# Shaping a nanobody against a Rhodothermus cytochrome c domain

How do you grip a surface that mixes charge, grease and bare backbone? The site on our target, a cytochrome c domain-containing protein from Rhodothermus, has all three: acidic side chains, a nonpolar patch bordered by arginines, and a strand with exposed hydrogen-bonding groups. A binder has to cover this surface without leaving polar atoms buried and unpaired.

Target sequence: MLLLSLTLAACGGGSSSSTPQPSGSAAQTESGTAAQDPEALAAEIGPVKQVSLGEQIDAALAQQGEQLFNTYCTACHRLDERFIGPALRDVTKRRGPVYIMNVMLNPNGMIQRHPVMKQLVQEYGTMMTDMALSEEQARAILEYLRQVAENQ

Starting nanobody (VHH): DVQLVESGGGSVQAGGSLRLSCAASGKTSSIRTMGWFRQAPGKEREGVAAGHVKAGSTYYADSVKGRFTVSLDNAENTVYLQMNSLKPEDTALYYCAAGGSGYFPRIRPKDYDYWGQGTQVTVSS

Structure prediction before any mutation:
Amino acid sequence: MLLLSLTLAACGGGSSSSTPQPSGSAAQTESGTAAQDPEALAAEIGPVKQVSLGEQIDAALAQQGEQLFNTYCTACHRLDERFIGPALRDVTKRRGPVYIMNVMLNPNGMIQRHPVMKQLVQEYGTMMTDMALSEEQARAILEYLRQVAENQ
Amino acid sequence: DVQLVESGGGSVQAGGSLRLSCAASGKTSSIRTMGWFRQAPGKEREGVAAGHVKAGSTYYADSVKGRFTVSLDNAENTVYLQMNSLKPEDTALYYCAAGGSGYFPRIRPKDYDYWGQGTQVTVSS
């Protein structure tokens, strides 16, 4: 039973060169290059096509999401600083809910087909692993991420 | 740059339904979110529902979730609000709004740059 597996490593799977590549010229290529809005493309790639959100944070769901975040995400992520992957406190300010859900639920498809995710893998030098989360678990994690963005 | 025109308001009995429409014209390609707000007499304007114009994700006030549905027709630059199971406390002037920020639809007025004139909804008991 190589559960171990989990050890996995969960992070750092493979890559290693986190070269500090400065380049700040953040290209703002952007205007939703005509054909593909990043959120619409995420909906085409992953299992989640849309997310229905409430105005208030569902505190019980966010508490469940926090527990799941600590179990599955902290091996590679921190809220406030880069670790193996990017900091996540402000992720809901940078990415849409469908993107975030589908990165968790189908990271391989997102890495292969989504330009934003491709660029992040190049920048961080490692790939996000499929944690076999259910849609309900990913939704709980999303609610936690919504909550922490408001605690700024 | 963007003009928003609401329609579909009216009077209905409690338990009834109405469908509001908001047509957007002008430089609509910069809009990422469209939403509905309402203001009842004596109250502050509050968010009702919003949607992302390209991805279909939605945002609802807790008081309307399950009863109201926002939908968007991007080809016609129109957002709709289907209001079911209406209650007297839903009586208000309903405004359409549009904004260009972010991919996460929100229902805060300050996130919206363009506003319609409003259409009245009255629900009688």

Every structure and every effect on binding here is computed from a structure prediction, and none is measured. Residues are numbered sequentially along each chain, with no antibody numbering scheme.

In the starting model, the binder's Thr58 and Tyr60 pair backbone to backbone with the target at Val51, Leu53 and Glu55. From the binder's CDR3, Phe104 reaches into the nonpolar patch. Each mutant is built on the current lead, the best design so far, and compared with it.

## The nonpolar patch and its borders

Q: Would Ser57Leu + Ile107Lys make the binder better?

A: Probably not; predicted binding is worse. The binder's Ser57, in CDR2, touches the target's Val51 and hydrogen-bonds to its backbone, while Ile107, in CDR3, rests against the target's Glu55. The mutant cannot be placed on the target with confidence. Leucine may crowd the strand, or lysine may be a poor substitute for a branched hydrocarbon, but this pair cannot separate the two effects.

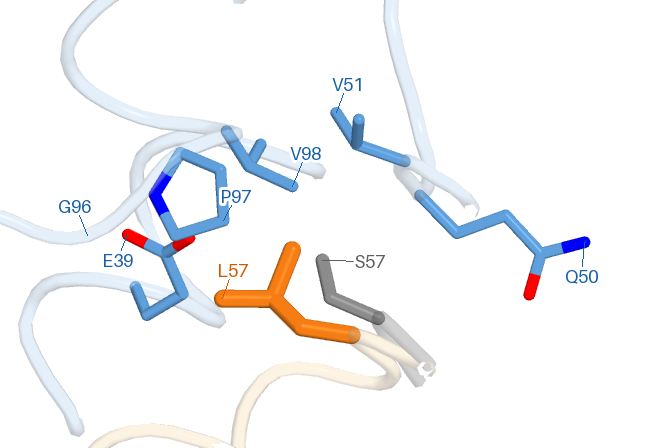
Ser57Leu, laid onto the earlier design's pose near the target's Val51 and Pro97, with the old side chain gray, the new one orange and target residues blue. The close-ups each come from a single predicted structure, whose polar contacts are dashed; the description keeps to bonds found in a majority of the models.

Q: Should I expect Phe104Tyr to leave binding intact, or change it?

A: Expect a change for the worse. The binder's Phe104 nestles among the target's Leu53, Thr92, Arg95, Gly96, Pro97, Ile100 and Arg146. With tyrosine, the model finds no dependable binding mode. The only addition is a hydroxyl, which suggests that the patch lacks either room or a hydrogen-bond partner for it.

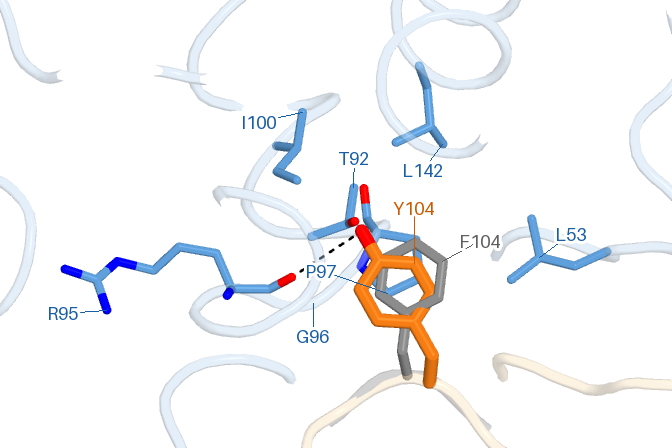
Phe104Tyr among the target's Leu53, Thr92, Pro97, Ile100 and Leu142.

Q: What is the expected outcome of Phe104Leu + Ile107Ser?

A: Binding is likely impaired. Leucine keeps the binder's position 104 greasy but gives up the flat ring, and serine trims the side chain that meets the target's Glu55. The predicted complex becomes uncertain. Lost nonpolar contact is a plausible cause, though either mutation could be responsible.

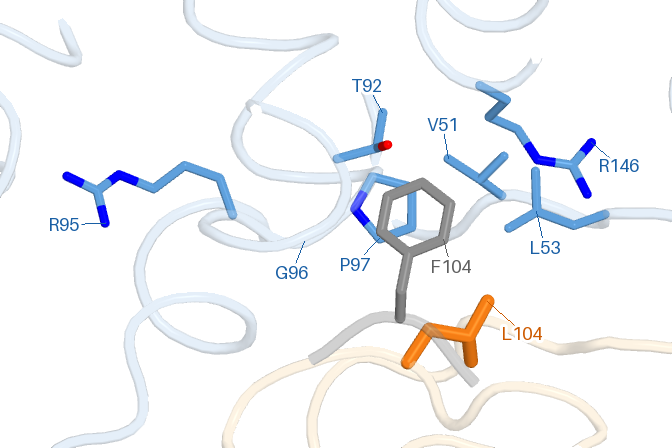
Phe104Leu beside the target's Leu53, Thr92, Pro97 and Arg146.

Q: Where does Ala55Gly land relative to the current lead?

A: Below it, in predicted binding. The binder's Ala55, in CDR2, sets its methyl group against the target's Glu39, and without it no reliable pose emerges. Glycine also frees the backbone, so the cost may come from a looser loop as well as the missing contact.

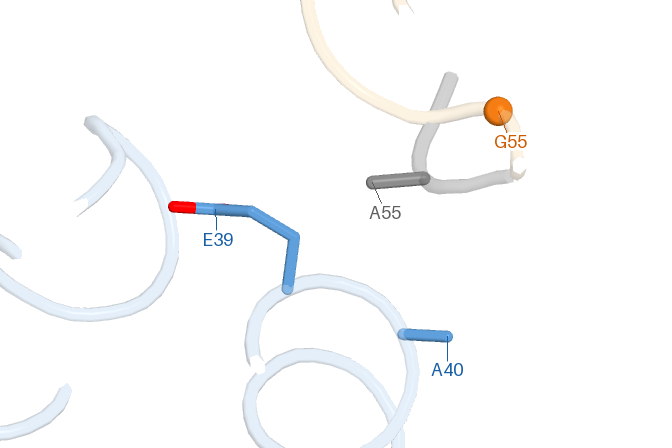
Ala55Gly next to the target's Glu39 and Ala40.

Q: In which direction does Phe104Gly push binding?

A: Downward, according to the model. Glycine removes the whole side chain that spans the target's patch from Leu53 to Pro97, and the binder has no well-defined placement. Together with the tyrosine result, this suggests that the patch needs filling and is particular about what fills it. The starting design remains the current lead.

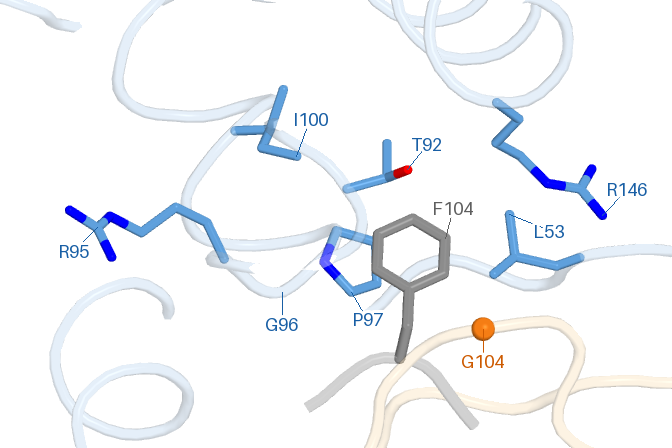
Phe104Gly, laid onto the earlier design's pose by the target's Leu53, Pro97, Ile100 and Arg146.

## Along the target's strand

Q: True or false: Tyr59Leu would favor binding?

A: True, and the predicted gain is large. The binder's Tyr59, in CDR2, lies across the target's Leu53, Gly54 and Glu55, and leucine touches the same residues, so the contacts alone do not explain the gain. Position 59 sits between the binder's backbone-pairing Thr58 and Tyr60, and a more compact nonpolar side chain may let the strands settle together more comfortably. This mutant becomes the current lead.

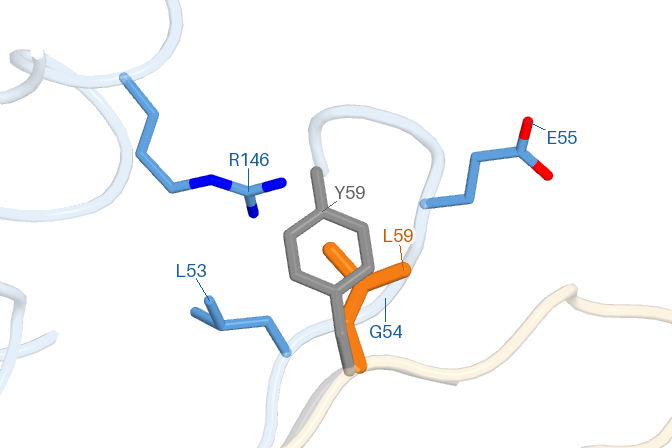
Tyr59Leu against the target's Leu53, Gly54 and Glu55, with Arg146 also drawn.

Q: Would Ser57Arg make the binder better?

A: Probably not; it looks far worse in the prediction. The binder gives up the small serine that bonds to the backbone of the target's Val51, and the model can no longer settle on a complex. The target's acidic Glu39 is nearby, but arginine is probably too long and too polar for the space beside its Val51 and Pro97.

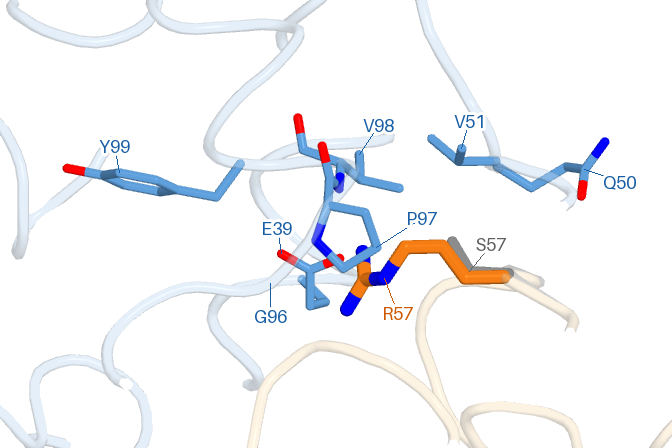
Ser57Arg, laid onto the earlier design's pose near the target's Glu39, Val51 and Pro97.

Q: Should I expect Ser57Val to leave binding intact, or change it?

A: Expect a change for the better. Valine gives up serine's hydrogen bond and leans on the target's Pro97 instead, while the binder's Gly56 forms a backbone hydrogen bond with the target's Val51. The binder's Lys65 also reaches the target's Gly54, although its His52 slips away from the target's Glu39.

Valine is short, nonpolar and at home in strands, so it plausibly fits where longer side chains do not. The current lead now carries Ser57Val + Tyr59Leu.

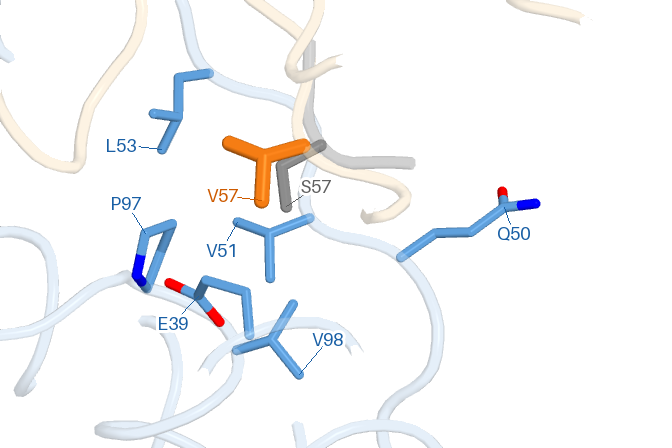
Ser57Val beside the target's Val51, Leu53 and Pro97.

Q: What is the expected outcome of Leu59Met + Ile107Lys?

A: Binding is likely impaired, and severely. Methionine keeps leucine's contacts with the target's Leu53 and Glu55 but loses Gly54. Lysine still touches the target's Glu55 and adds a salt bridge to its Glu150.

Elsewhere the binder gains contacts with the target's Pro38, Glu39 and Ser52, while its Asp62 and Lys65 let go of the target's Gln56 and Gly54. A poorer fit along that stretch may be the cost, but neither mutation is tested alone. A new salt bridge evidently does not guarantee a better prediction.

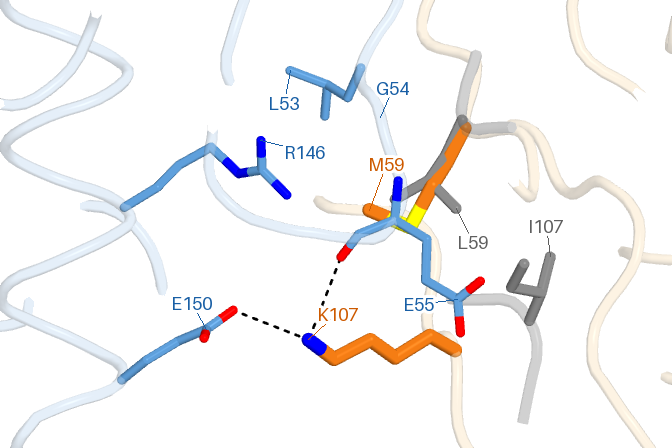
Leu59Met + Ile107Lys with the target's Leu53, Gly54, Glu55 and Glu150.

## The CDR loops and the charged rim

Q: Where does Tyr103His land relative to the current lead?

A: On par, as modelled. In the current lead, the binder's Tyr103, in CDR3, lies along the target's Lys93, Arg94, Arg95 and Gly96. Histidine loses the lysine contact, keeps the others and hydrogen-bonds to the backbone of the target's Arg94. The trade seems to even out, and tyrosine stays.

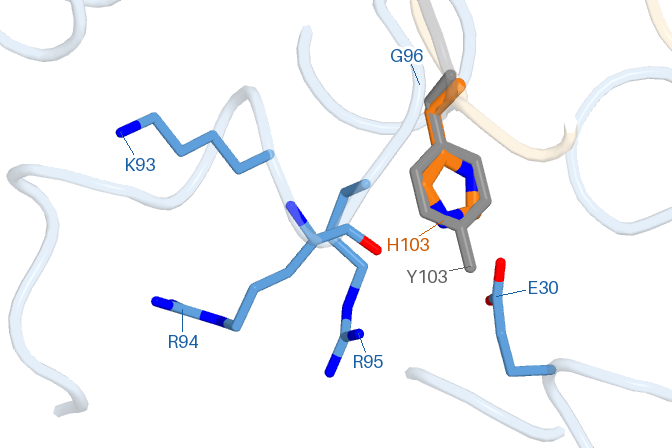
Tyr103His alongside the target's Lys93, Arg94, Arg95 and Gly96.

Q: In which direction does Val53Thr push binding?

A: Nowhere; predicted binding stays about the same. At the binder's position 53, in CDR2, neither residue makes lasting contact with the target. Threonine is also close to valine in shape, so little effect is unsurprising. The current lead is unchanged.

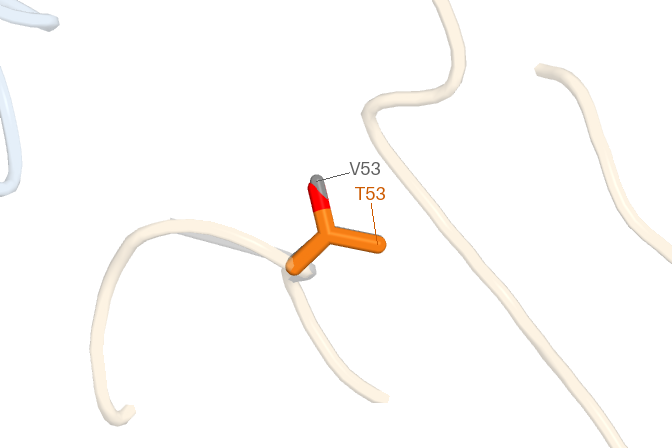
Val53Thr, with no target residue close enough to draw.

Q: True or false: Ala55Lys + Val57Gln would favor binding?

A: False; the pair is predicted to disfavor it strongly. The binder's Ala55 and Val57 make compact contacts with the target's Glu39 and Pro97, respectively. With long polar side chains in both places, the pose becomes unreliable. Crowding would agree with the arginine result at position 57, but the blame cannot be divided.

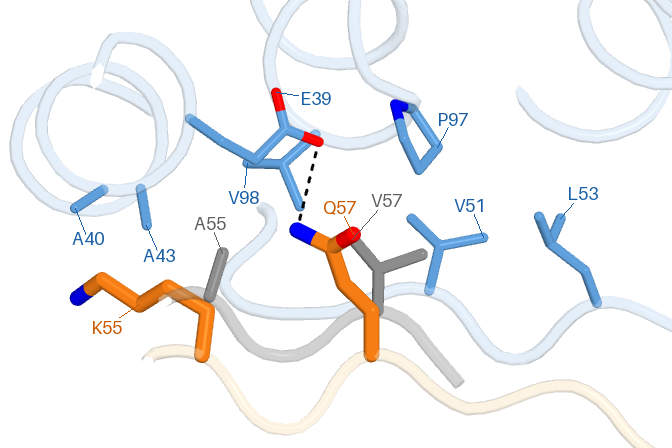
Ala55Lys + Val57Gln near the target's Glu39, Ala40, Val51 and Pro97.

Q: Would Lys54Gln + Leu59Gly make the binder better?

A: Probably not; the computed outcome is far worse. At the binder's position 54, in CDR2, glutamine keeps lysine's contact with the target's Asp37 but drops the complementary charge. Glycine only grazes the target's Leu53, where leucine covers Leu53 through Glu55. The binder's Val57 gains the target's Glu39, and its Phe104 loses the target's Ile100. Uncovering the strand is the most visible loss, though the missing charge could also contribute.

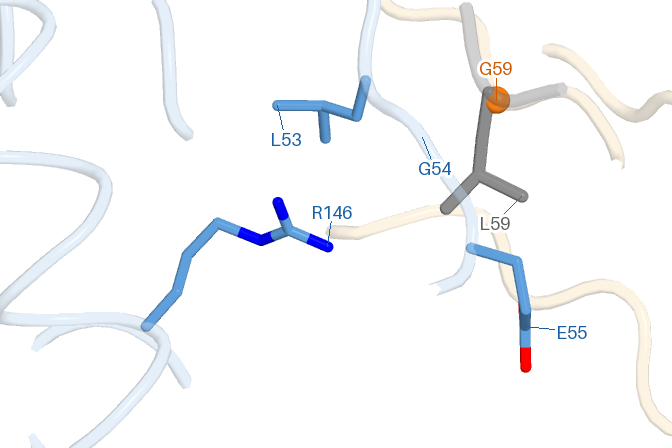
Leu59Gly opposite the target's Leu53, Gly54 and Glu55.

Q: Should I expect Gly99Tyr to leave binding intact, or change it?

A: Expect it to stay intact. The binder's position 99, in CDR3, has no persistent contact with the target before or after the mutation. The large ring apparently finds room without adding to the interface, and it is not carried forward.

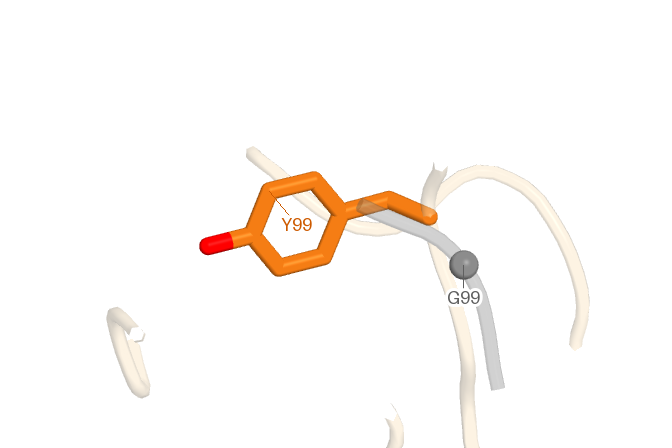
Gly99Tyr, with no target residue near enough to show.

Q: What is the expected outcome of His52Tyr + Val53Thr?

A: Binding is likely improved. In CDR2, the binder's His52 only brushes the target's Asp37 and Glu39, whereas tyrosine sits against both and hydrogen-bonds to Asp37. The binder's Thr53 stays out of the interface. Its Tyr103 picks up the target's Glu39, and its Phe104 loses the target's Ile100.

Because Val53Thr alone makes no clear difference on the same lead, the tyrosine probably deserves the credit, with a longer reach that brings a hydroxyl to the carboxylate. Both mutations are kept.

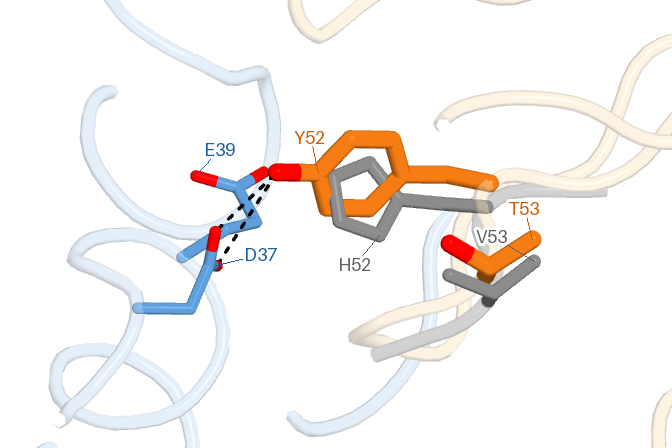
His52Tyr + Val53Thr with the target's Asp37 and Glu39.

## The assembled interface

The best design overall carries His52Tyr + Val53Thr + Ser57Val + Tyr59Leu. It is predicted to bind far better than the starting nanobody, and its interface is modelled with confidence.

Final sequence: DVQLVESGGGSVQAGGSLRLSCAASGKTSSIRTMGWFRQAPGKEREGVAAGYTKAGVTLYADSVKGRFTVSLDNAENTVYLQMNSLKPEDTALYYCAAGGSGYFPRIRPKDYDYWGQGTQVTVSS

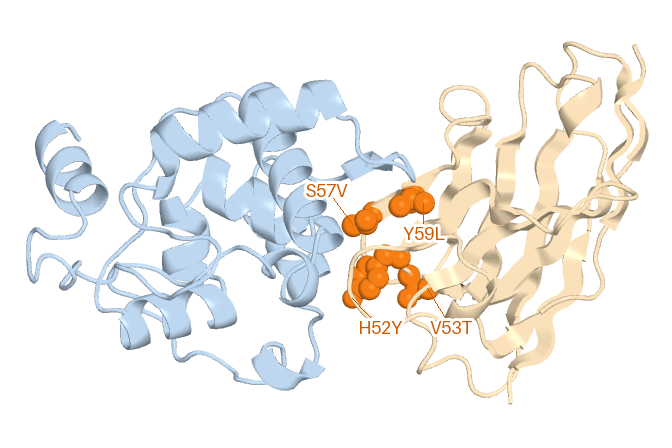
The final complex, with the target pale blue, the binder pale orange and the side chains that differ from the start as orange spheres.

## What this target wants

The predictions favor a binder that pairs with the target's exposed backbone, here through the binder's Gly56, Thr58 and Tyr60. Between these, they favor compact, branched nonpolar side chains: valine at 57 against the target's Pro97, and leucine at 59 over its Leu53, Gly54 and Glu55. The nonpolar patch is best served by the binder's Phe104, since both adding a hydroxyl and removing the ring lower predicted binding.

At the acidic rim, the models favor a tyrosine at binder position 52 that can hydrogen-bond to the target's Asp37, with a small alanine at 55 against the target's Glu39. The binder's Lys54 and Ile107 are reasonable to keep, though they are only ever changed alongside other mutations. Its position 103 accepts tyrosine or histidine, and the mutations tried at 53 and 99 matter little.

The predictions argue against glycine at the binder's contact positions and against long side chains at 57. They also give little reason to add positive charge simply because a target carboxylate is nearby: every mutant here that introduces lysine or arginine is predicted to bind worse.